# Mutating a minibinder against a maleylpyruvate isomerase family enzyme

The target is a bacterial mycothiol-dependent enzyme of the maleylpyruvate isomerase family.

Target sequence: MDDAQLLALTADNRRLFADVLDSLGEGHARDATLCNDWNVRTLAGHMLQPVHVPSWRFLLTAARHRSMARACDVHAARLGDRPLAQIAAELRHPARTGSKPWYIGWAGPFTDSCIHLRDLAEPQGLDATVPLEHWQAALGIIVSPRGRESFVPTPGLLDGLRWEATDTDWVHDPTDEGGDPGPTVSGTSETLAMVMSGRPAYLDRIGGDGAATVRERLGG

Starting binder: MTEQEKRQKAINEFGIFLKFFGIDLSKEILDKFVLSLIDFILSFPSDDSASDEEIEDFVADFFARN

The two are predicted to dock like this:
Amino acid sequence: MDDAQLLALTADNRRLFADVLDSLGEGHARDATLCNDWNVRTLAGHMLQPVHVPSWRFLLTAARHRSMARACDVHAARLGDRPLAQIAAELRHPARTGSKPWYIGWAGPFTDSCIHLRDLAEPQGLDATVPLEHWQAALGIIVSPRGRESFVPTPGLLDGLRWEATDTDWVHDPTDEGGDPGPTVSGTSETLAMVMSGRPAYLDRIGGDGAATVRERLGG
Amino acid sequence: MTEQEKRQKAINEFGIFLKFFGIDLSKEILDKFVLSLIDFILSFPSDDSASDEEIEDFVADFFARN
């Protein structure tokens, strides 16, 4: 899938996120999300980062604080300091500045937008999710060597395990990368993506002989 | 953590960030870029003091030389 396709899917994901924000309203701005450090307001502010902050400016913030995590916090707080309805409107109709976010590929922002929809919706008991096609694309990105570095925070989480979606024919088999065969972890595409990205709230939804290993690796 | 270990950790994080957006630099170029970027931002009194144009010019100049 090329960057133009990922950009279109990302725009769809942002609209879905905005719809959830509108359904919650400002009174829920301090509610928890699956991002432990971020409430609804802060997570929503983070979703605006690729819309408002040129990538090189984000890197400057990270350079001054010598921390990517600190830079995320700085920009998420700043961008979240506005009404949730305004954040939703901006996600639906992003101002395209001369900052050129497509200089850098859309694989990261696309995958992030899938995961963060569930980070927002799950603690609220809402069913909102991205289309199955989006989860399948996100899984391919997450399990790639480059994507693993960004989206799988627990070192070695995927090692020695076969991951099998129950709602598609998607499989990640460690033998395809020269690893040894191992037990299977099964779940819906959404469940696999959320577990891989370190969301313990999904651990009760995985099955297969490898599920206990995943729960142990995530501390669970 | 030593200053060398802190620097290497920051360089590694920047490398991951750049790969996240499709830019894969050699270790030599990544090391130079991160150190130059830190020097650049520290020449300003705050994060907001550098304009987007100044940042883009810095990045363009860096990659024209490297």

All structures and binding outcomes here are computed predictions, not laboratory measurements.

## A50Y

Q: The binder's loop residue Ala50 hydrogen-bonds through its backbone to target Arg57. Does A50Y bind more tightly or more loosely than the starting design, our reference?

A: Far more loosely, the prediction says. No reliable pose emerges; perhaps tyrosine crowds the loop.

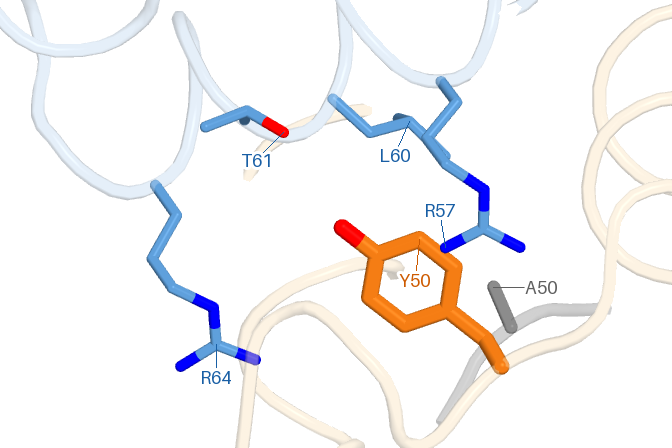
A50Y (old side chain gray, new orange) beside target Arg57, Leu60, Thr61 and Arg64 (blue). In every panel, a dashed line is a polar contact in that particular model; only those that persist from model to model count as bonds in the text.

## L37V

Q: Binder Leu37, in helix 2, rests against target Leu60 and Ala63. Does L37V bind more tightly than the reference?

A: No, predicted binding is much weaker. The placement becomes uncertain, possibly because valine cannot reach this hydrophobic patch.

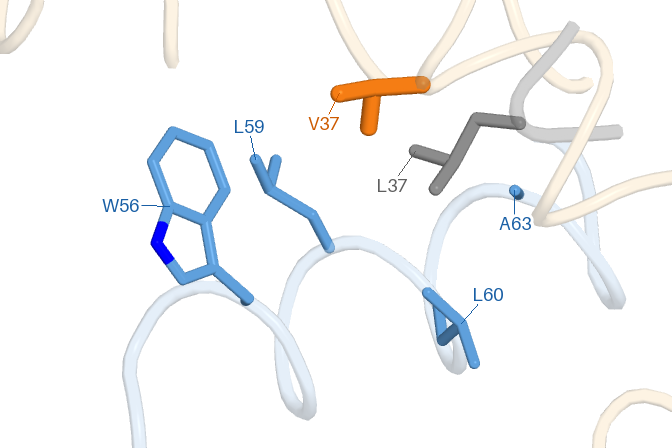
L37V overlaid on the reference pose, near target Leu60 and Ala63.

## I41W/D47Y

Q: Binder Ile41 touches target Leu60, Ala63 and Arg64, and binder Asp47 forms a salt bridge with that arginine. What does I41W/D47Y do to affinity?

A: It sharply reduces predicted affinity, leaving no convincing complex. Added bulk, lost charge or both could be responsible.

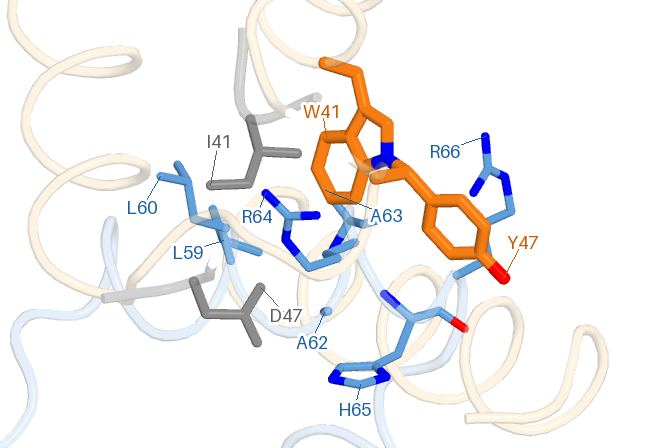
I41W/D47Y overlaid on the reference pose, near target Leu60, Ala63 and Arg64.

## F20H/L42Y/I55Y

Q: In the binder, Phe20 meets target Gly108, Ser150 and Phe151, Leu42 grazes target Arg64 and Arg66, and Ile55 contacts target Trp56, Arg57 and Leu60. Does F20H/L42Y/I55Y weaken or strengthen the grip?

A: It greatly weakens the modelled grip. Hydrophobic packing may suffer, but there is no dependable pose, and no single mutation can be blamed.

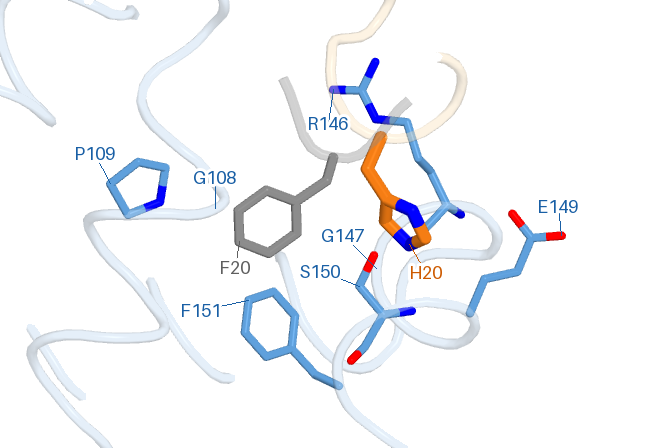
F20H overlaid on the reference pose, near target Gly108, Ser150 and Phe151.

## L42D/A50I

Q: Binder Leu42 lies at the interface's edge, while the Ala50 backbone bonds to target Arg57. Does L42D/A50I weaken or strengthen the association?

A: The predicted association is far weaker. No trustworthy pose remains to show which mutation matters.

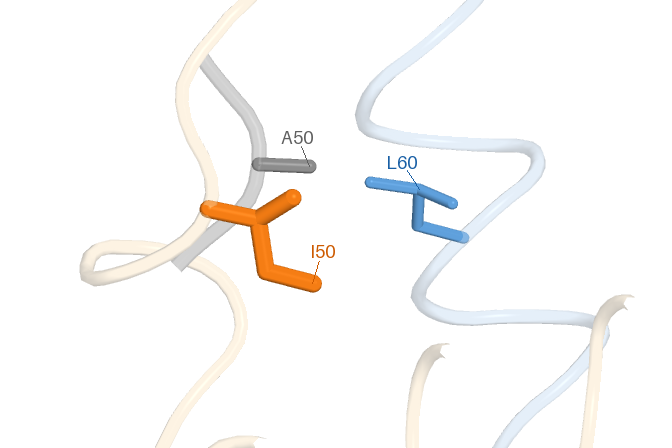
A50I beside target Leu60.

## I41A

Q: Binder Ile41, in helix 2, sits against target Leu60, Ala63 and Arg64, its backbone bonding to the last. Does I41A bind more tightly or more loosely?

A: Far more tightly in the prediction, and it becomes the reference. Alanine keeps those contacts, binder Glu3 and Lys6 now engage target Arg66, and the binder's Pro45 backbone bonds to target Arg64. A smaller side chain probably lets the helices settle together better.

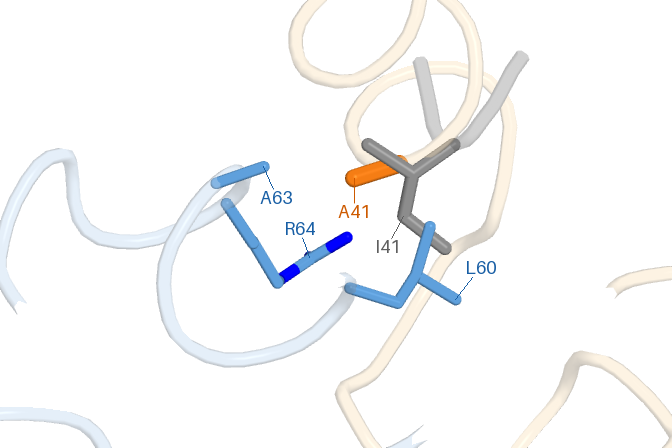
I41A against target Leu60, Ala63 and Arg64.

## F33I

Q: Binder Phe33, in helix 2, leans on target Trp56. Does F33I bind more tightly than the reference?

A: No, computed binding is much looser. Isoleucine still touches Trp56, but several contacts elsewhere vanish, suggesting that the aromatic ring helps position the binder's helices.

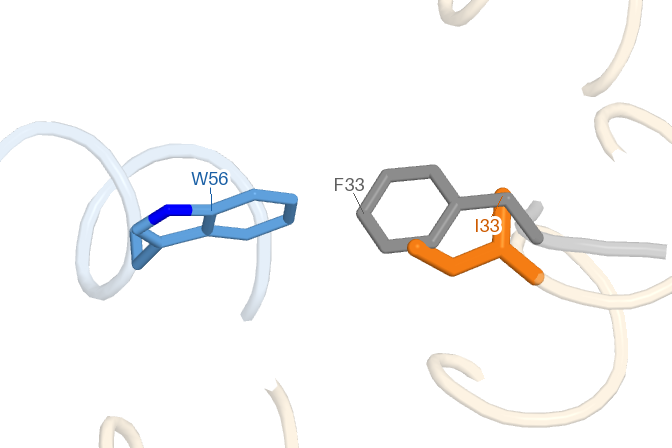
F33I beside target Trp56.

## F14I/K19R

Q: In binder helix 1, Phe14 covers target Leu59, Ala62, Ala63 and Met68, and the Lys19 backbone bonds to target Arg146. What does F14I/K19R do to affinity?

A: It raises predicted affinity, and both mutations join the reference. Ile14 touches only Leu59 and Ala63, while Arg19 keeps the backbone bond and adds a salt bridge to target Glu149. Either the bridge or the reduced bulk could help.

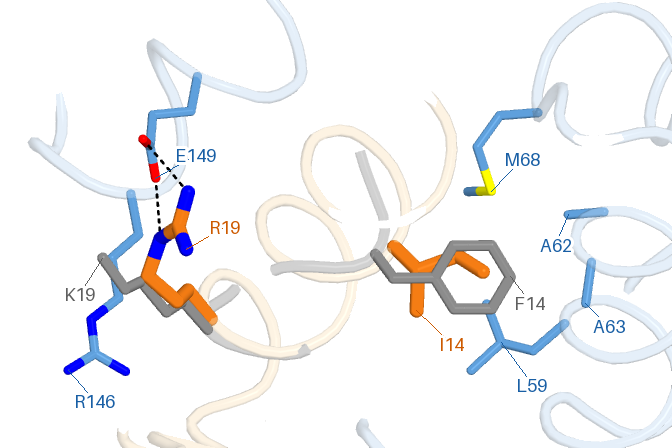
F14I/K19R with target Leu59, Ala63, Arg146 and Glu149.

## R7I/F17P

Q: In binder helix 1, Arg7 lies near the like-charged target Arg66, and Phe17 nestles against target Phe58, Leu59 and Met68. Does R7I/F17P weaken or strengthen the grip?

A: It severely weakens the predicted grip. The repulsion goes, but Pro17 misses Phe58, and binder Glu3 and Lys6 release target Arg66. Proline, lacking a backbone amide hydrogen, plausibly distorts the helix.

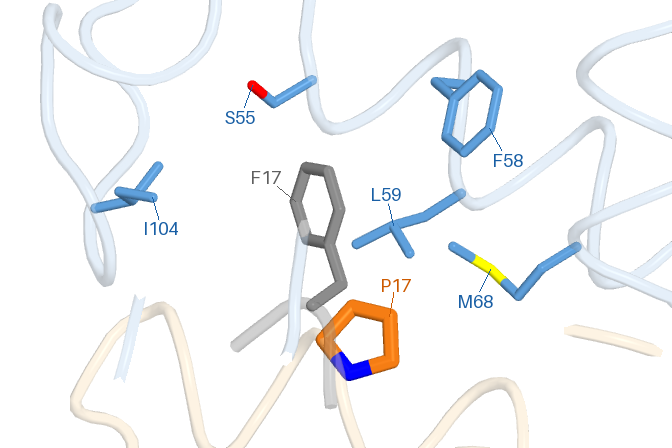
F17P near target Phe58, Leu59 and Met68.

## E13G/F44E

Q: Binder Glu13 hydrogen-bonds to the backbone of target Met68, and the binder's Phe44 backbone bonds to target Arg64. Does E13G/F44E weaken or strengthen the association?

A: Neither, by prediction, so the reference stays. Gly13 hardly reaches Met68, while Glu44 keeps the backbone bond. New contacts with target Arg57 and Pro54 may offset the loss.

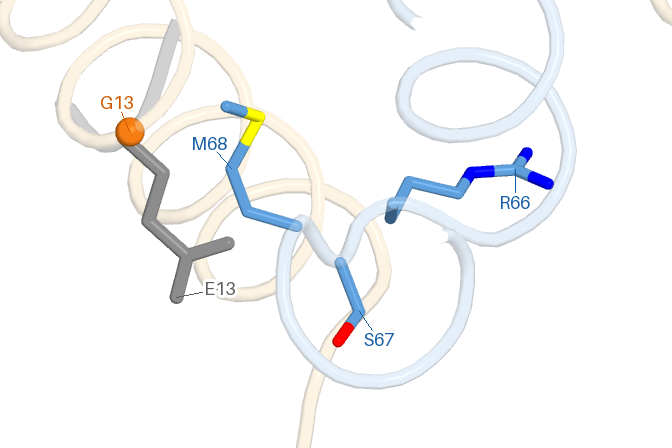
E13G near target Arg66, Ser67 and Met68.

## E13L/I38V/D47T

Q: In the binder, Glu13 bonds to target Met68, Ile38 touches target Ala63 and Arg66, and Asp47 pairs with target Arg64 and His65. Does E13L/I38V/D47T bind more tightly or more loosely?

A: Much more loosely, as modelled. Leu13 loses the hydrogen bond, Val38 loses Arg66, and Thr47 gives up the salt bridge and His65. Threonine's new bonds to target Arg57 and Thr61 apparently cannot repay the combined losses.

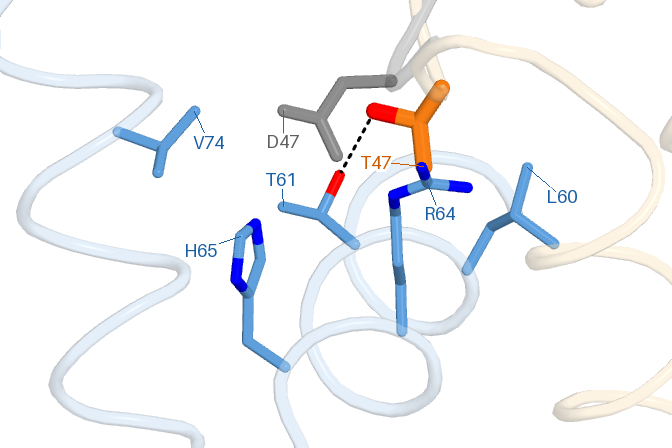
D47T among target Leu60, Thr61, Arg64 and His65.

## V59I

Q: Binder Val59, in helix 3, contacts target Trp56. Does V59I bind more tightly than the reference?

A: No, about as tightly in the prediction, and it is not kept. Isoleucine still meets Trp56 while binder Phe33 loses it, so the extra carbon may merely redistribute packing.

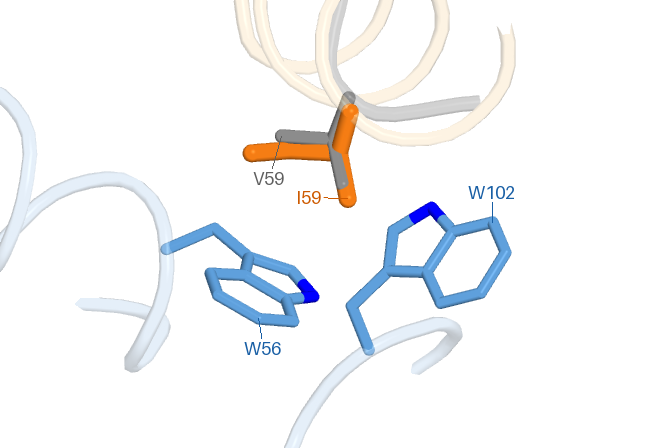
V59I with target Trp56 and Trp102.

## D24L/I38V

Q: The binder's loop residue Asp24 forms a salt bridge with target Arg146, and its Ile38 meets target Ala63 and Arg66. What does D24L/I38V do to affinity?

A: It reduces expected affinity. Val38 keeps both partners, whereas Leu24 only brushes Arg146, making the lost bridge the likelier, though unproven, cause.

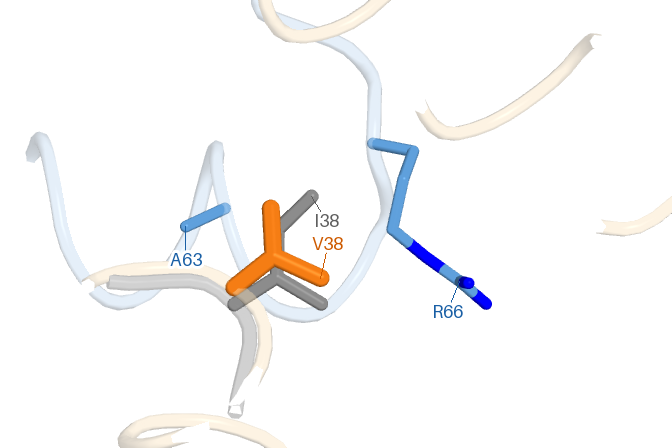
I38V beside target Ala63 and Arg66.

## L42G

Q: Binder Leu42, in helix 2, only skims target Arg64 and Arg66. Does L42G weaken or strengthen the grip?

A: Neither; the computed grip is essentially unchanged, and the reference stands. Glycine makes no lasting target contact, suggesting that leucine contributes little here.

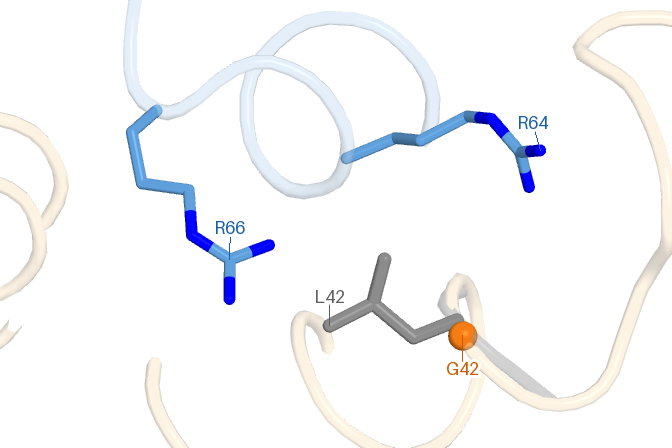
L42G near target Arg64 and Arg66.

## K6Q/A10G

Q: Binder Lys6 and Ala10, in helix 1, both lie against target Arg66. Does K6Q/A10G weaken or strengthen the association?

A: It weakens the predicted association. Gln6 holds its contact, but Gly10 scarcely reaches Arg66. Glycine may cost packing and helix stability, although its effect is not isolated.

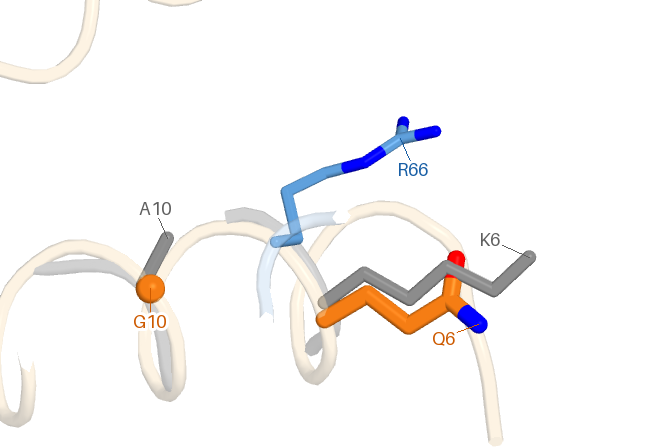
K6Q/A10G beside target Arg66.

## F44Q

Q: The binder's loop residue Phe44 bonds through its backbone to target Arg64. Does F44Q bind more tightly or more loosely?

A: Neither; it is predicted to bind about as well and is not retained. The bond survives, as with glutamate, so the backbone seems to matter more than the side chain.

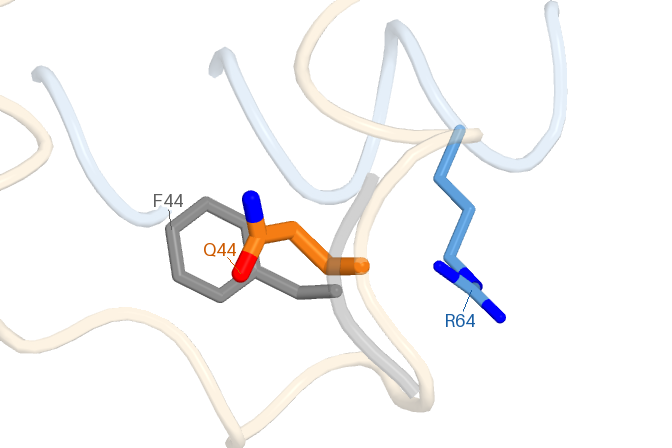
F44Q beside target Arg64.

## A10V/F21N/F63M

Q: In the binder, Ala10 touches target Arg66, Phe21 meets target Ile104 and Gly105, and Phe63 has no consistent target partner. Does A10V/F21N/F63M bind more tightly than the reference?

A: Yes, predicted binding is tighter, and all three mutations carry forward. Val10 reaches target Ala62, Arg66 and Ser67, Asn21 retains Ile104, and Met63 stays off the interface. Valine's broader packing is a plausible cause, but the others may contribute.

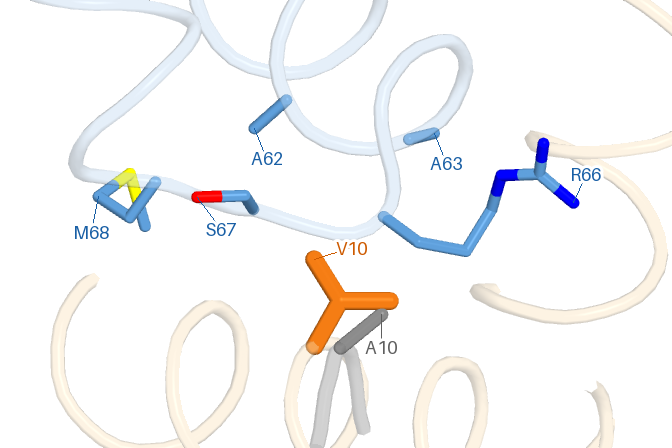
A10V near target Ala62, Arg66 and Ser67.

## L42D

Q: Binder Leu42 still makes only glancing contact with target Arg64 and Arg66. What does L42D alone do to affinity?

A: It leaves predicted affinity about the same, so the reference holds. Asp42 gains a salt bridge to Arg66, perhaps offset by binder Ile38 losing that arginine. This points to A50I as the trouble in L42D/A50I, though the backgrounds differ.

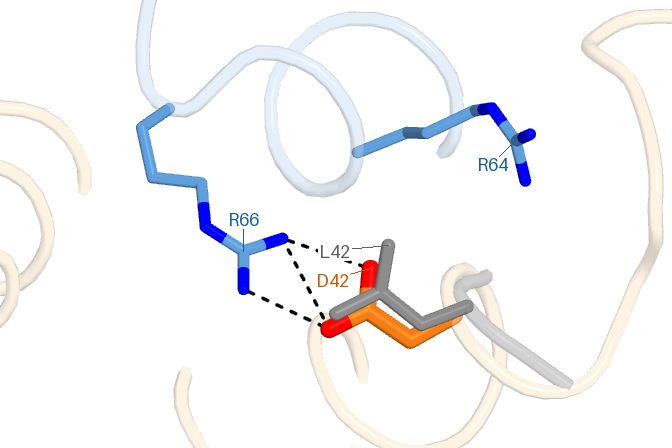
L42D beside target Arg64 and Arg66.

## What the target wants from a binder

The best design carries A10V/F14I/K19R/F21N/I41A/F63M and is predicted to bind far better than the start, with a confidently modelled interface.

Final binder: MTEQEKRQKVINEIGIFLRFNGIDLSKEILDKFVLSLIDFALSFPSDDSASDEEIEDFVADFMARN

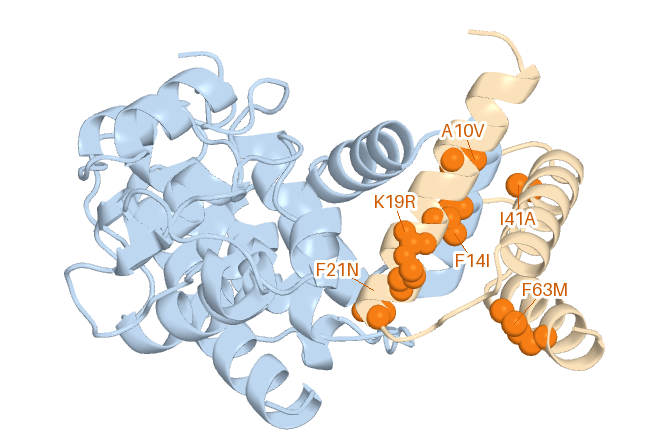
The final complex, with the target pale blue, the binder pale orange and side chains changed from the start as orange spheres.

The predictions favor a closely fitted hydrophobic face against target Trp56, Phe58, Leu59, Leu60 and Ala63. On the binder, the clearest preferences are small alanine at 41, leucine at 37 and aromatic phenylalanine at 33. Combined mutations less directly support Val10, Phe17 and Ile55, along with Phe20 at a second patch around target Gly108 and Phe151.

Around this core, they favor complementary charges: binder Glu3, Asp24, Asp47 and Asp52 pair with target Arg66, Arg146, Arg64 and Arg57, respectively, and binder Arg19 with target Glu149. An extra bridge at binder position 42 brings no predicted gain, and that position, like 44 and 59, tolerates some change.

The predictions argue against bulky residues at binder positions 41 and 50. More tentatively, they disfavor proline at 17, glycine at 10 and removing the negative charge at 24 or 47.